Mutational analysis of a minibinder against a Prevotellaceae DUF4476 domain-containing protein

Target, a DUF4476 domain-containing protein from Prevotellaceae (possibly one domain of it): MKKLFIILALVCMSVLSTSAQEIYDEVRRIEKEAKAFANDTKNNLEARKIATFKYDAIYYLIDKASQEPLFSEYELGVQTNAMIEFVNLFVSKLSTLKKNKDKDMLKAVFRTATINNSLFNDVDKEVIYSYVDNENFITQFSLDTDWPKALAEVQSK

Starting design, a 64-residue minibinder: MSSEEVNELIFNRAVELARRVKELEEEGRADEALETAQKLRVFLFMLRKRGAPELAEYVERILQ

Predicted complex (target, then binder):
Amino acid sequence: MKKLFIILALVCMSVLSTSAQEIYDEVRRIEKEAKAFANDTKNNLEARKIATFKYDAIYYLIDKASQEPLFSEYELGVQTNAMIEFVNLFVSKLSTLKKNKDKDMLKAVFRTATINNSLFNDVDKEVIYSYVDNENFITQFSLDTDWPKALAEVQSK
Amino acid sequence: MSSEEVNELIFNRAVELARRVKELEEEGRADEALETAQKLRVFLFMLRKRGAPELAEYVERILQ
């Protein structure tokens, strides 16, 4: 197992943050760390692709939250933490598999969980799916998902 | 699908949405225009992330 996945797994926001501004600042810090990791060509390519997805997912959440009057900074923090846990769980399980068929099944199960649980109902899902499928992400997860629900779905088995 | 083909797909849909926003605004359908504009902002993000800011700027000019 590569050290770089452990580094990505350590980036998680405290659930006990005390103010909306502290939560937002923490989410921005995690976004910047993922972007910096993804842009550093010294890092392993697959780990960089995972960090790219984390960056895109956080950026998507921040952008949609800025447009949604009932989507608080607390909820942004909850979604960001759950996304990180979801991706870390995926990577952890993927690292234990040797057969491509087993890897493909894991990818399908995790992708399906992100598709089943749309967060923002007004999003053109066909464009999001085309984007994530063609960014050559190893994850191909939907950017528009309720991450706690998607996480719970993959944790139930 | 090539990188240029993906950018064209996103761009063409963004243009359609920008024209739809203007149409909805002219018809006084503010809630639908807002919903459509939210989709458009996501597409503009995607174009910029993929290194095509000029396409995103073109779409934004349609809204002016």

The site on the target combines helices and loops. Its helical part presents the hydrophobic side chains of Y60, V127, I128 and Y131 alongside the acidic D56, D63 and D124. Loops contribute the nonpolar L119, F120 and L143 and the polar N134, Q140 and D144. Every structure and binding effect described here is a computational prediction, not a measurement.

Each candidate is made from the best design so far, called the template, and compared with it. The first template is the starting design, which cannot be placed on the target with confidence.

1. The K39→E variant, altered in binder helix 2, is predicted to bind the target worse and is dropped. The mutation replaces a long, positively charged side chain with a shorter, negative one, which may be a poor match for a site with several acidic residues. Neither design has a reliable pose, however, so no particular contact explains the result.

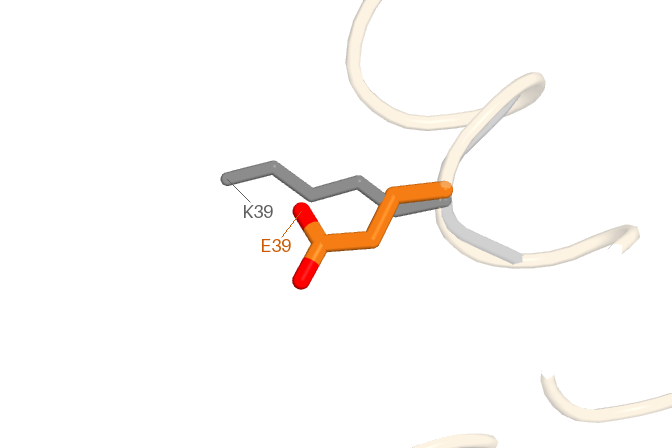
K39→E, with the old side chain in gray and the new one in orange; target residues, blue in close-ups, are too distant to be drawn here. In every panel, a dashed line is a polar contact in that particular model; the text follows the consensus of the predictions, so the two can differ.

2. Together, V6→T in helix 1 and R41→F in helix 2 are computed to favor binding, and this candidate becomes the template. The binder now takes up a defined position on the target. T6 is similar in shape to valine but carries a hydroxyl, and it both touches and hydrogen-bonds to target S130. F41 rests against target Y60 and D63, offering a flat nonpolar ring in place of a flexible, charged chain. Either mutation could help to settle the binder, and their contributions cannot be separated.

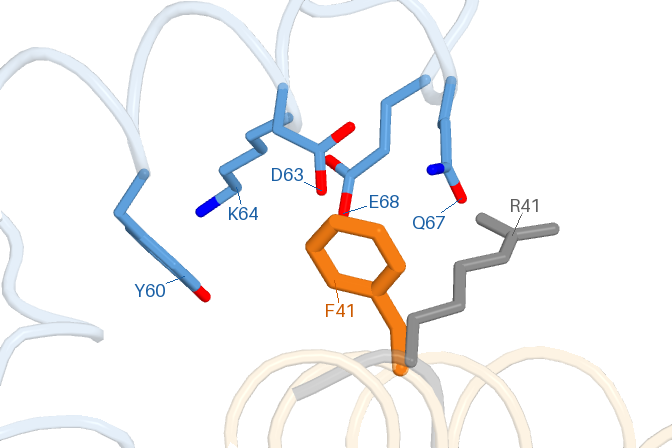
R41→F, with target Y60, D63, K64, Q67 and E68.

3. In silico, T6→M with K39→W should lower affinity sharply, and the template is kept. In the template, binder K39 lies along target L119 and F120 and ends in a salt bridge with D124, while binder T6 hydrogen-bonds to target S130. Methionine lacks the hydroxyl and tryptophan lacks the charge, and the candidate has no dependable pose. The loss of either polar interaction, or the added bulk, could be responsible.

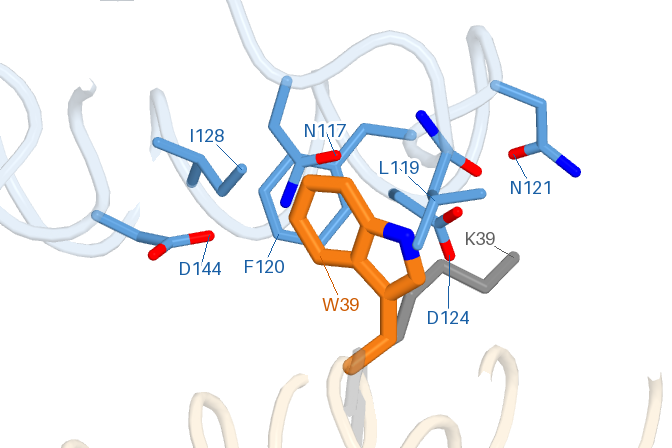
K39→W, with nearby target residues including L119, F120, N121 and D124.

4. The F43→V variant is predicted to bind far worse and is discarded. F43, in binder helix 2, contacts target F120, D124, V127 and I128, a largely hydrophobic patch spanning a loop and a helix. With valine, the placement of the binder becomes uncertain. Valine is also nonpolar, so the likely deficit is size and shape: it cannot reach across the surface that the ring covers.

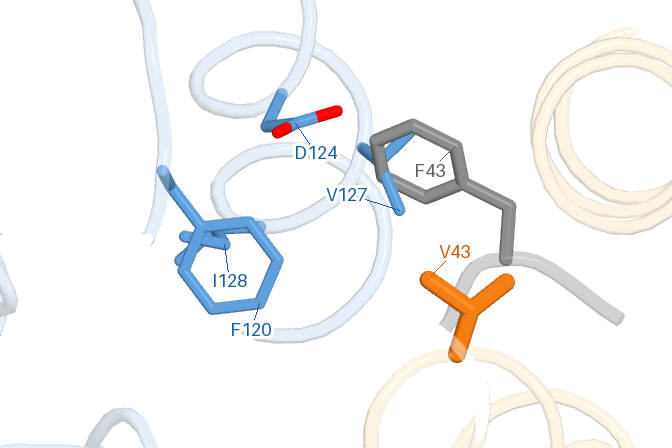
F43→V, with target F120, D124, V127 and I128.

5. The pairing of V42→F and F45→L, both in helix 2, is computed to be strongly unfavorable and is not adopted. In the template, binder V42 touches target F120 and D144, and binder F45 sits against target Y59 and L143. The candidate adds a ring at one position and removes one about a helical turn away. No reliable complex results, and this comparison alone cannot assign the loss to either mutation.

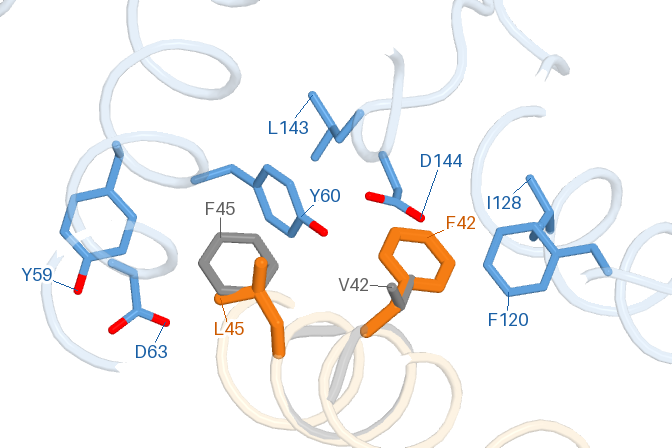
V42→F and F45→L, with target residues including Y59, Y60, F120, L143 and D144.

6. In silico, F43→S combined with R50→T should greatly weaken binding, so the template stands. Serine puts a small polar group where binder F43 meets the hydrophobic patch around target F120 and V127. Threonine shortens the helix 2 side chain that leans on target Y131. The binder is no longer placed convincingly. By analogy with candidate 4, removal of the F43 ring may be sufficient to explain this, although the effect of R50→T alone is unknown.

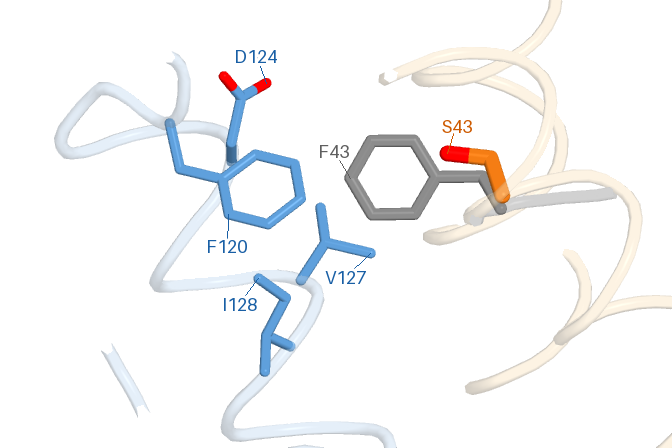
F43→S, with target F120, D124, V127 and I128.

7. The F45→I variant is expected to bind much more weakly and is dropped. The template's ring contacts target Y59 and L143, whereas the isoleucine design has no well-defined binding position. Isoleucine preserves hydrophobicity but is smaller and branches close to the backbone. It probably cannot reproduce the broad, flat surface that phenylalanine offers to the target tyrosine.

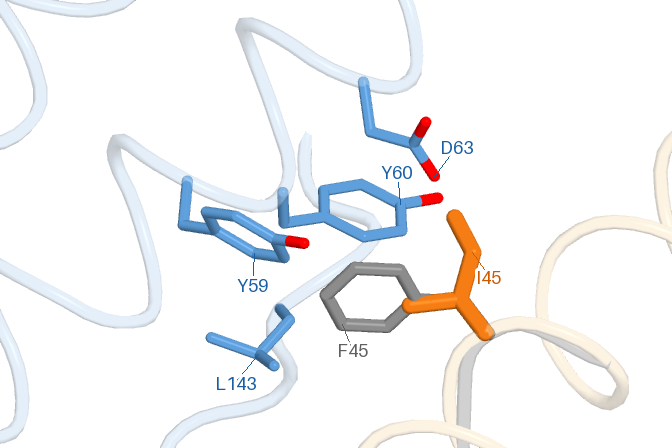
F45→I, with target Y59, Y60, D63 and L143.

8. For I10→M, in helix 1, the computed effect on binding is strongly unfavorable, and the template is unchanged. Binder I10 makes a nonpolar contact with target V127, and the methionine design yields no trustworthy pose. A compact, branched side chain may fit here better than a long, flexible one, although this modest contact does not by itself explain so large a loss.

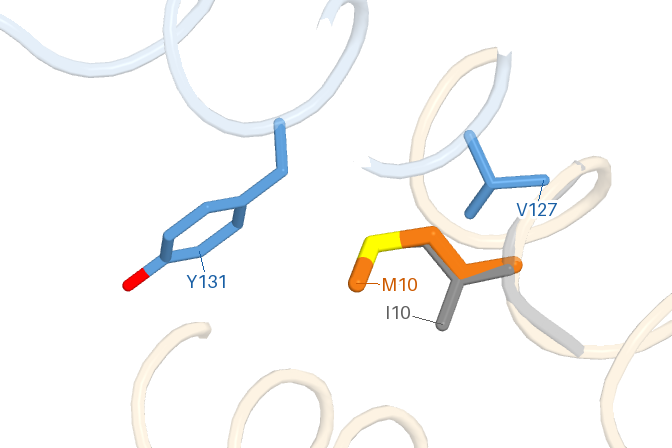
I10→M, with target V127 and Y131.

9. In silico, K39→R should reduce affinity substantially, and it is not carried forward. Arginine retains the positive charge that binder K39 uses to pair with target D124, yet the complex is no longer modelled with confidence. Charge alone therefore seems insufficient. The broad guanidinium group may be harder to accommodate beside target L119 and F120 than the slender end of lysine.

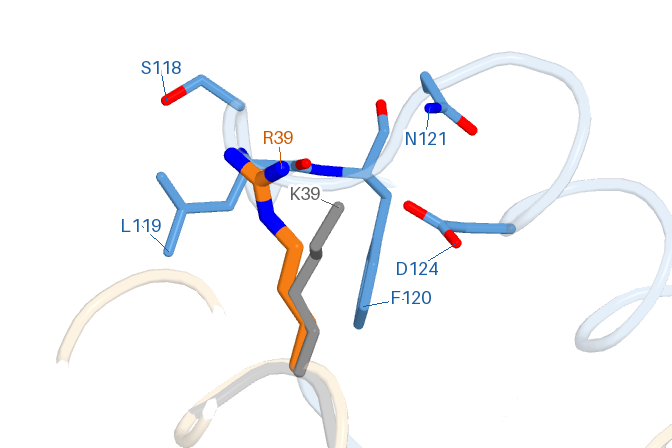
K39→R, with target S118, L119, F120, N121 and D124.

10. The F45→L variant, now as a single mutation, is predicted to bind worse and is set aside. The decline is smaller than with isoleucine, but again no reliable pose replaces the one in which binder F45 meets target Y59 and L143. Both aliphatic replacements fall short, which suggests that this position benefits from the reach or flatness of an aromatic ring.

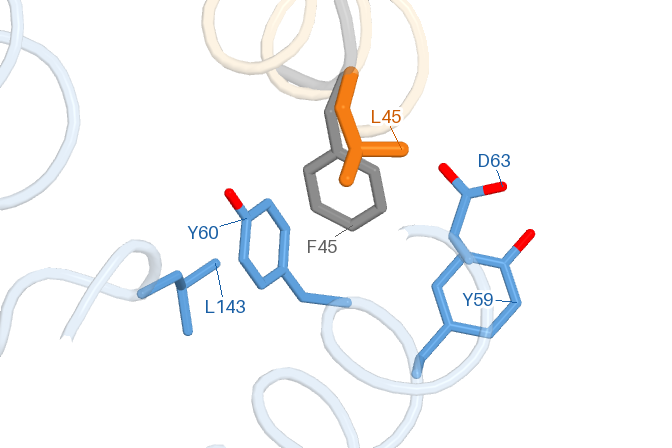
F45→L, with target Y59, Y60, D63 and L143.

11. On its own, V42→F is computed to be favorable, and this candidate becomes the template. Valine reaches only target F120 and D144. Phenylalanine keeps both and extends to Y60, I128 and L143, apparently filling hydrophobic space that valine leaves open. Binder M46 loses its contact with target I128 in the process. The loss in candidate 5 thus appears to stem from F45→L or from the combination, showing how a paired change can conceal a useful mutation.

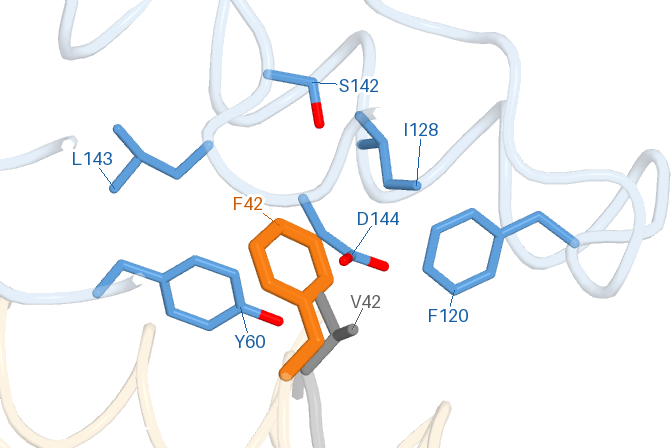
V42→F, with target Y60, F120, I128, S142, L143 and D144.

12. In silico, F42→I should lower affinity sharply, so phenylalanine stays. Binder F42 spans the space between target Y60, F120, I128 and L143, and the isoleucine design cannot be positioned with any certainty. Shorter reach is a plausible cause. It is an incomplete one, since the still smaller valine supports a defined pose in the previous template.

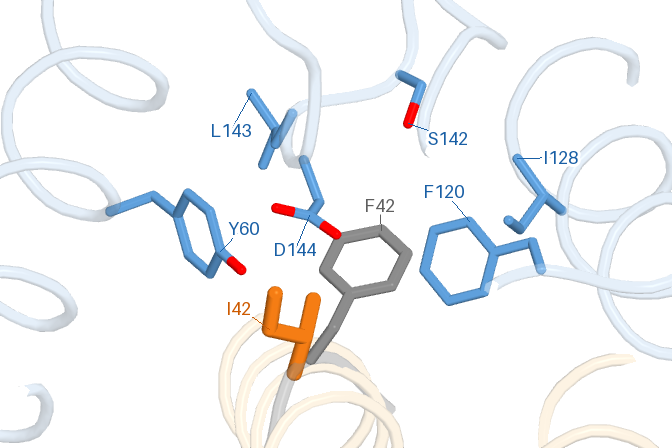
F42→I, with target Y60, F120, I128, S142, L143 and D144.

13. The K39→R variant of the F42 template is predicted to bind worse and is dropped. This time the complex remains defined. Arginine keeps the salt bridge to target D124 and the contacts with L119 and F120, but lacks lysine's close packing against D124 and its hydrogen bond to the L119 backbone. Elsewhere, binder R13 gains a hydrogen bond to target N121, while binder I10 loses touch with target V127. The larger side chain may therefore disturb the fit as far away as helix 1.

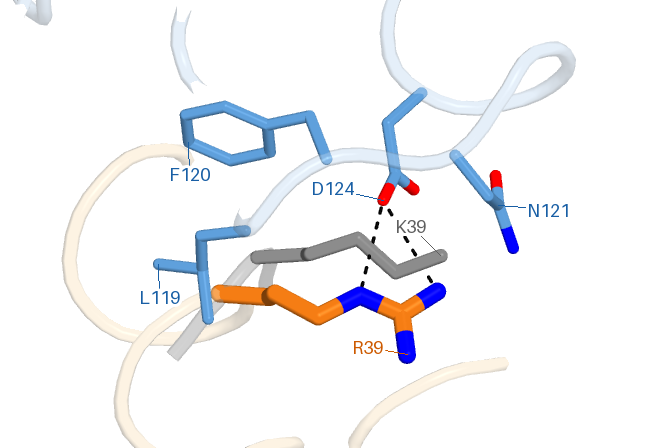
K39→R, with target L119, F120, N121 and D124.

14. K39→R together with the reversion F41→R is computed to be unfavorable, and the template is retained. The contact changes at binder positions 39, 13 and 10 repeat those of candidate 13. In addition, the packing of binder F41 against target Y60, D63, K64 and Q67 gives way to an arginine that only grazes Q67 and E68. The ring seems the better fit, but K39→R is already unfavorable alone, so the cost of the reversion is not established.

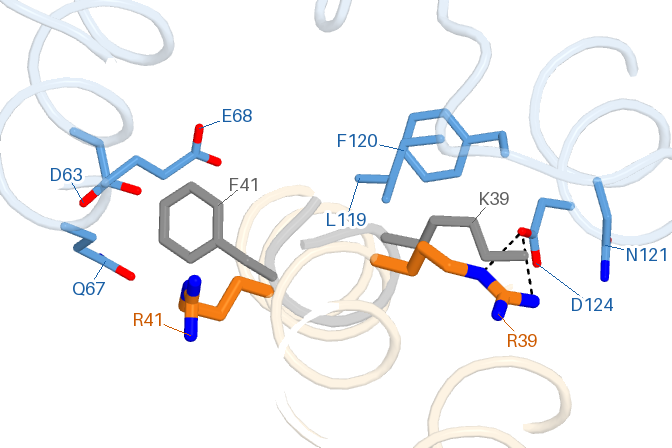
K39→R and F41→R, with target residues including D63, Q67, E68, L119, F120 and D124.

15. In silico, F42→H should weaken binding greatly, and it is not adopted. Histidine keeps a flat ring at this binder position, but a smaller and more polar one, and no credible pose is obtained. Its nitrogens would probably be poorly satisfied among target Y60, F120, I128 and L143, where phenylalanine needs no hydrogen-bond partner.

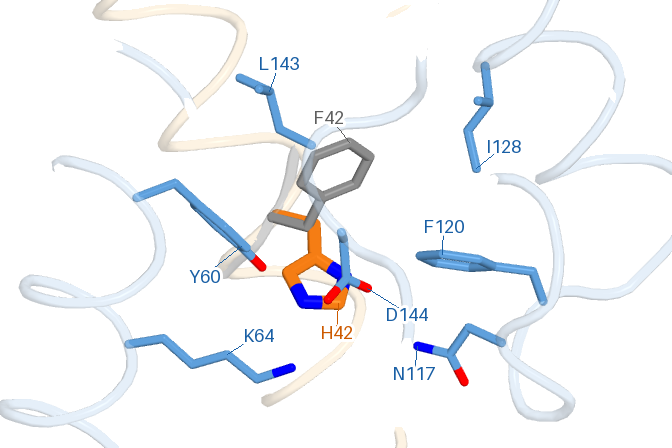
F42→H, with target residues including Y60, F120, I128, L143 and D144.

16. The K39→L variant is expected to bind far worse and is discarded. Leucine could in principle supply nonpolar contact with target L119 and F120, as the lysine stem does, but it cannot form the salt bridge with D124. The binder's position becomes uncertain. Taken with the other substitutions at position 39, this suggests a need for both a positive charge and a slim chain.

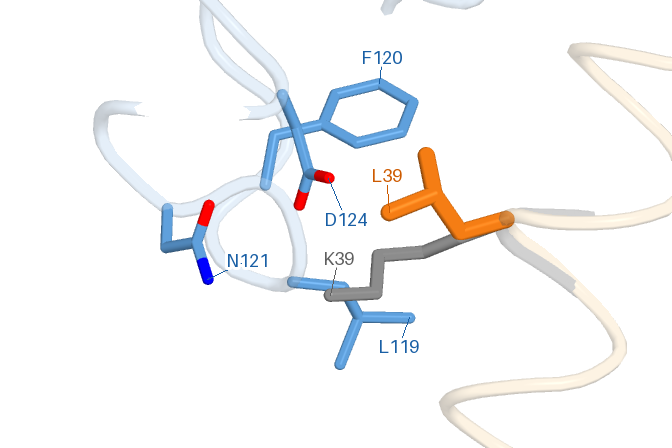
K39→L, with target L119, F120, N121 and D124.

17. For R50→Q, the computed effect on binding is favorable, and the mutation is carried forward. Glutamine preserves arginine's contact with target Y131 and adds hydrogen bonds to N134 and Q140. Its amide can both donate and accept, which probably suits these amide-bearing partners. Other contacts shift as well: binder F42 reaches target S142, binder M46 regains target I128, and binder K49 trades packing against target D56 for Y131. Binder F45 loses target Y59, and binder K39 loses its hydrogen bond to the target L119 backbone, so neither contact appears essential.

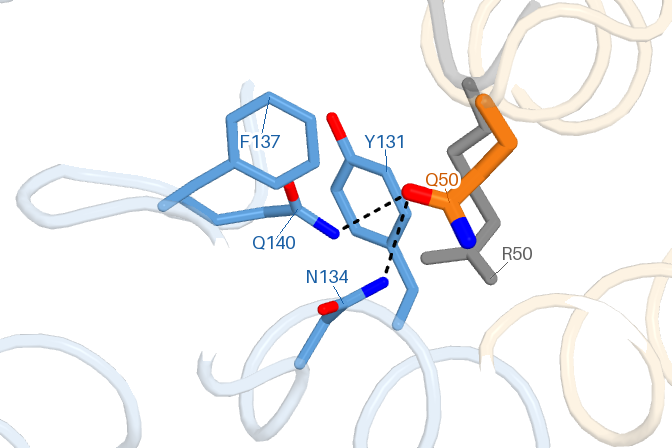
R50→Q, with target Y131, N134, F137 and Q140.

18. In silico, I10→Y should lower affinity steeply, and the template is kept. Binder I10 now lies against both V127 and Y131 of the target, whereas the tyrosine design has no reliable placement. The large, hydroxyl-bearing ring may crowd the space between binder helix 1 and the target helix. As with methionine, a longer side chain appears to be a poor substitute for compact isoleucine.

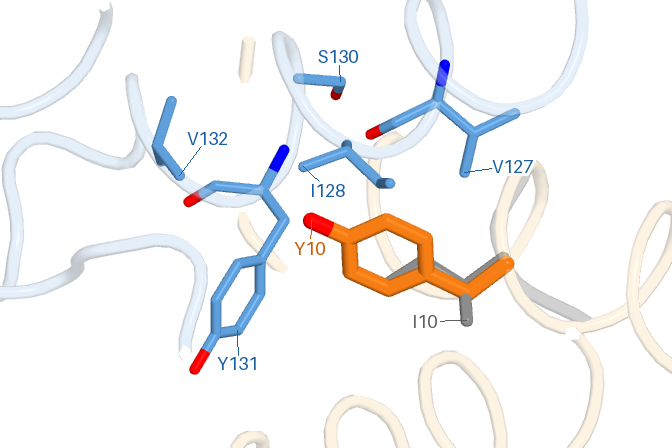
I10→Y, with target V127, I128, S130, Y131 and V132.

The best design overall is candidate 17, which carries V6→T, R41→F, V42→F and R50→Q. It is predicted to bind far better than the starting design, and its interface is modelled with confidence.

Final sequence: MSSEETNELIFNRAVELARRVKELEEEGRADEALETAQKLFFFLFMLRKQGAPELAEYVERILQ

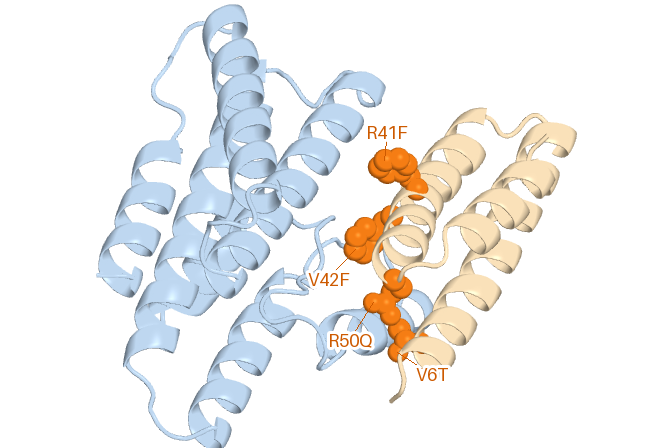
The final complex, with the target in pale blue, the binder in pale orange and the side chains that differ from the start as orange spheres.

For this target, the predictions favor a binder whose helix 2 presents a cluster of phenylalanines. F42 reaches among target Y60, F120, I128 and L143, F43 covers target F120, D124 and V127, and F45 meets target Y60 and L143. F41 extends the cluster over target Y60 and D63, although its individual benefit is not isolated. Nonpolar support comes from binder M46, against target I128 and Y131, and from a compact isoleucine at binder position 10, against target V127 and Y131.

Around this core, the predictions favor closely matched polar side chains: lysine at binder position 39 for target D124, and glutamine at position 50 for target N134 and Q140. The final model also includes a hydrogen bond from binder T6 to target S130 and salt bridges from binder R13 and K49 to target D124 and D56, respectively, none of them tested alone. The changes to avoid are smaller aliphatic or polar residues in place of the rings at 42, 43 and 45, longer side chains at 10, and replacement of K39, even by arginine.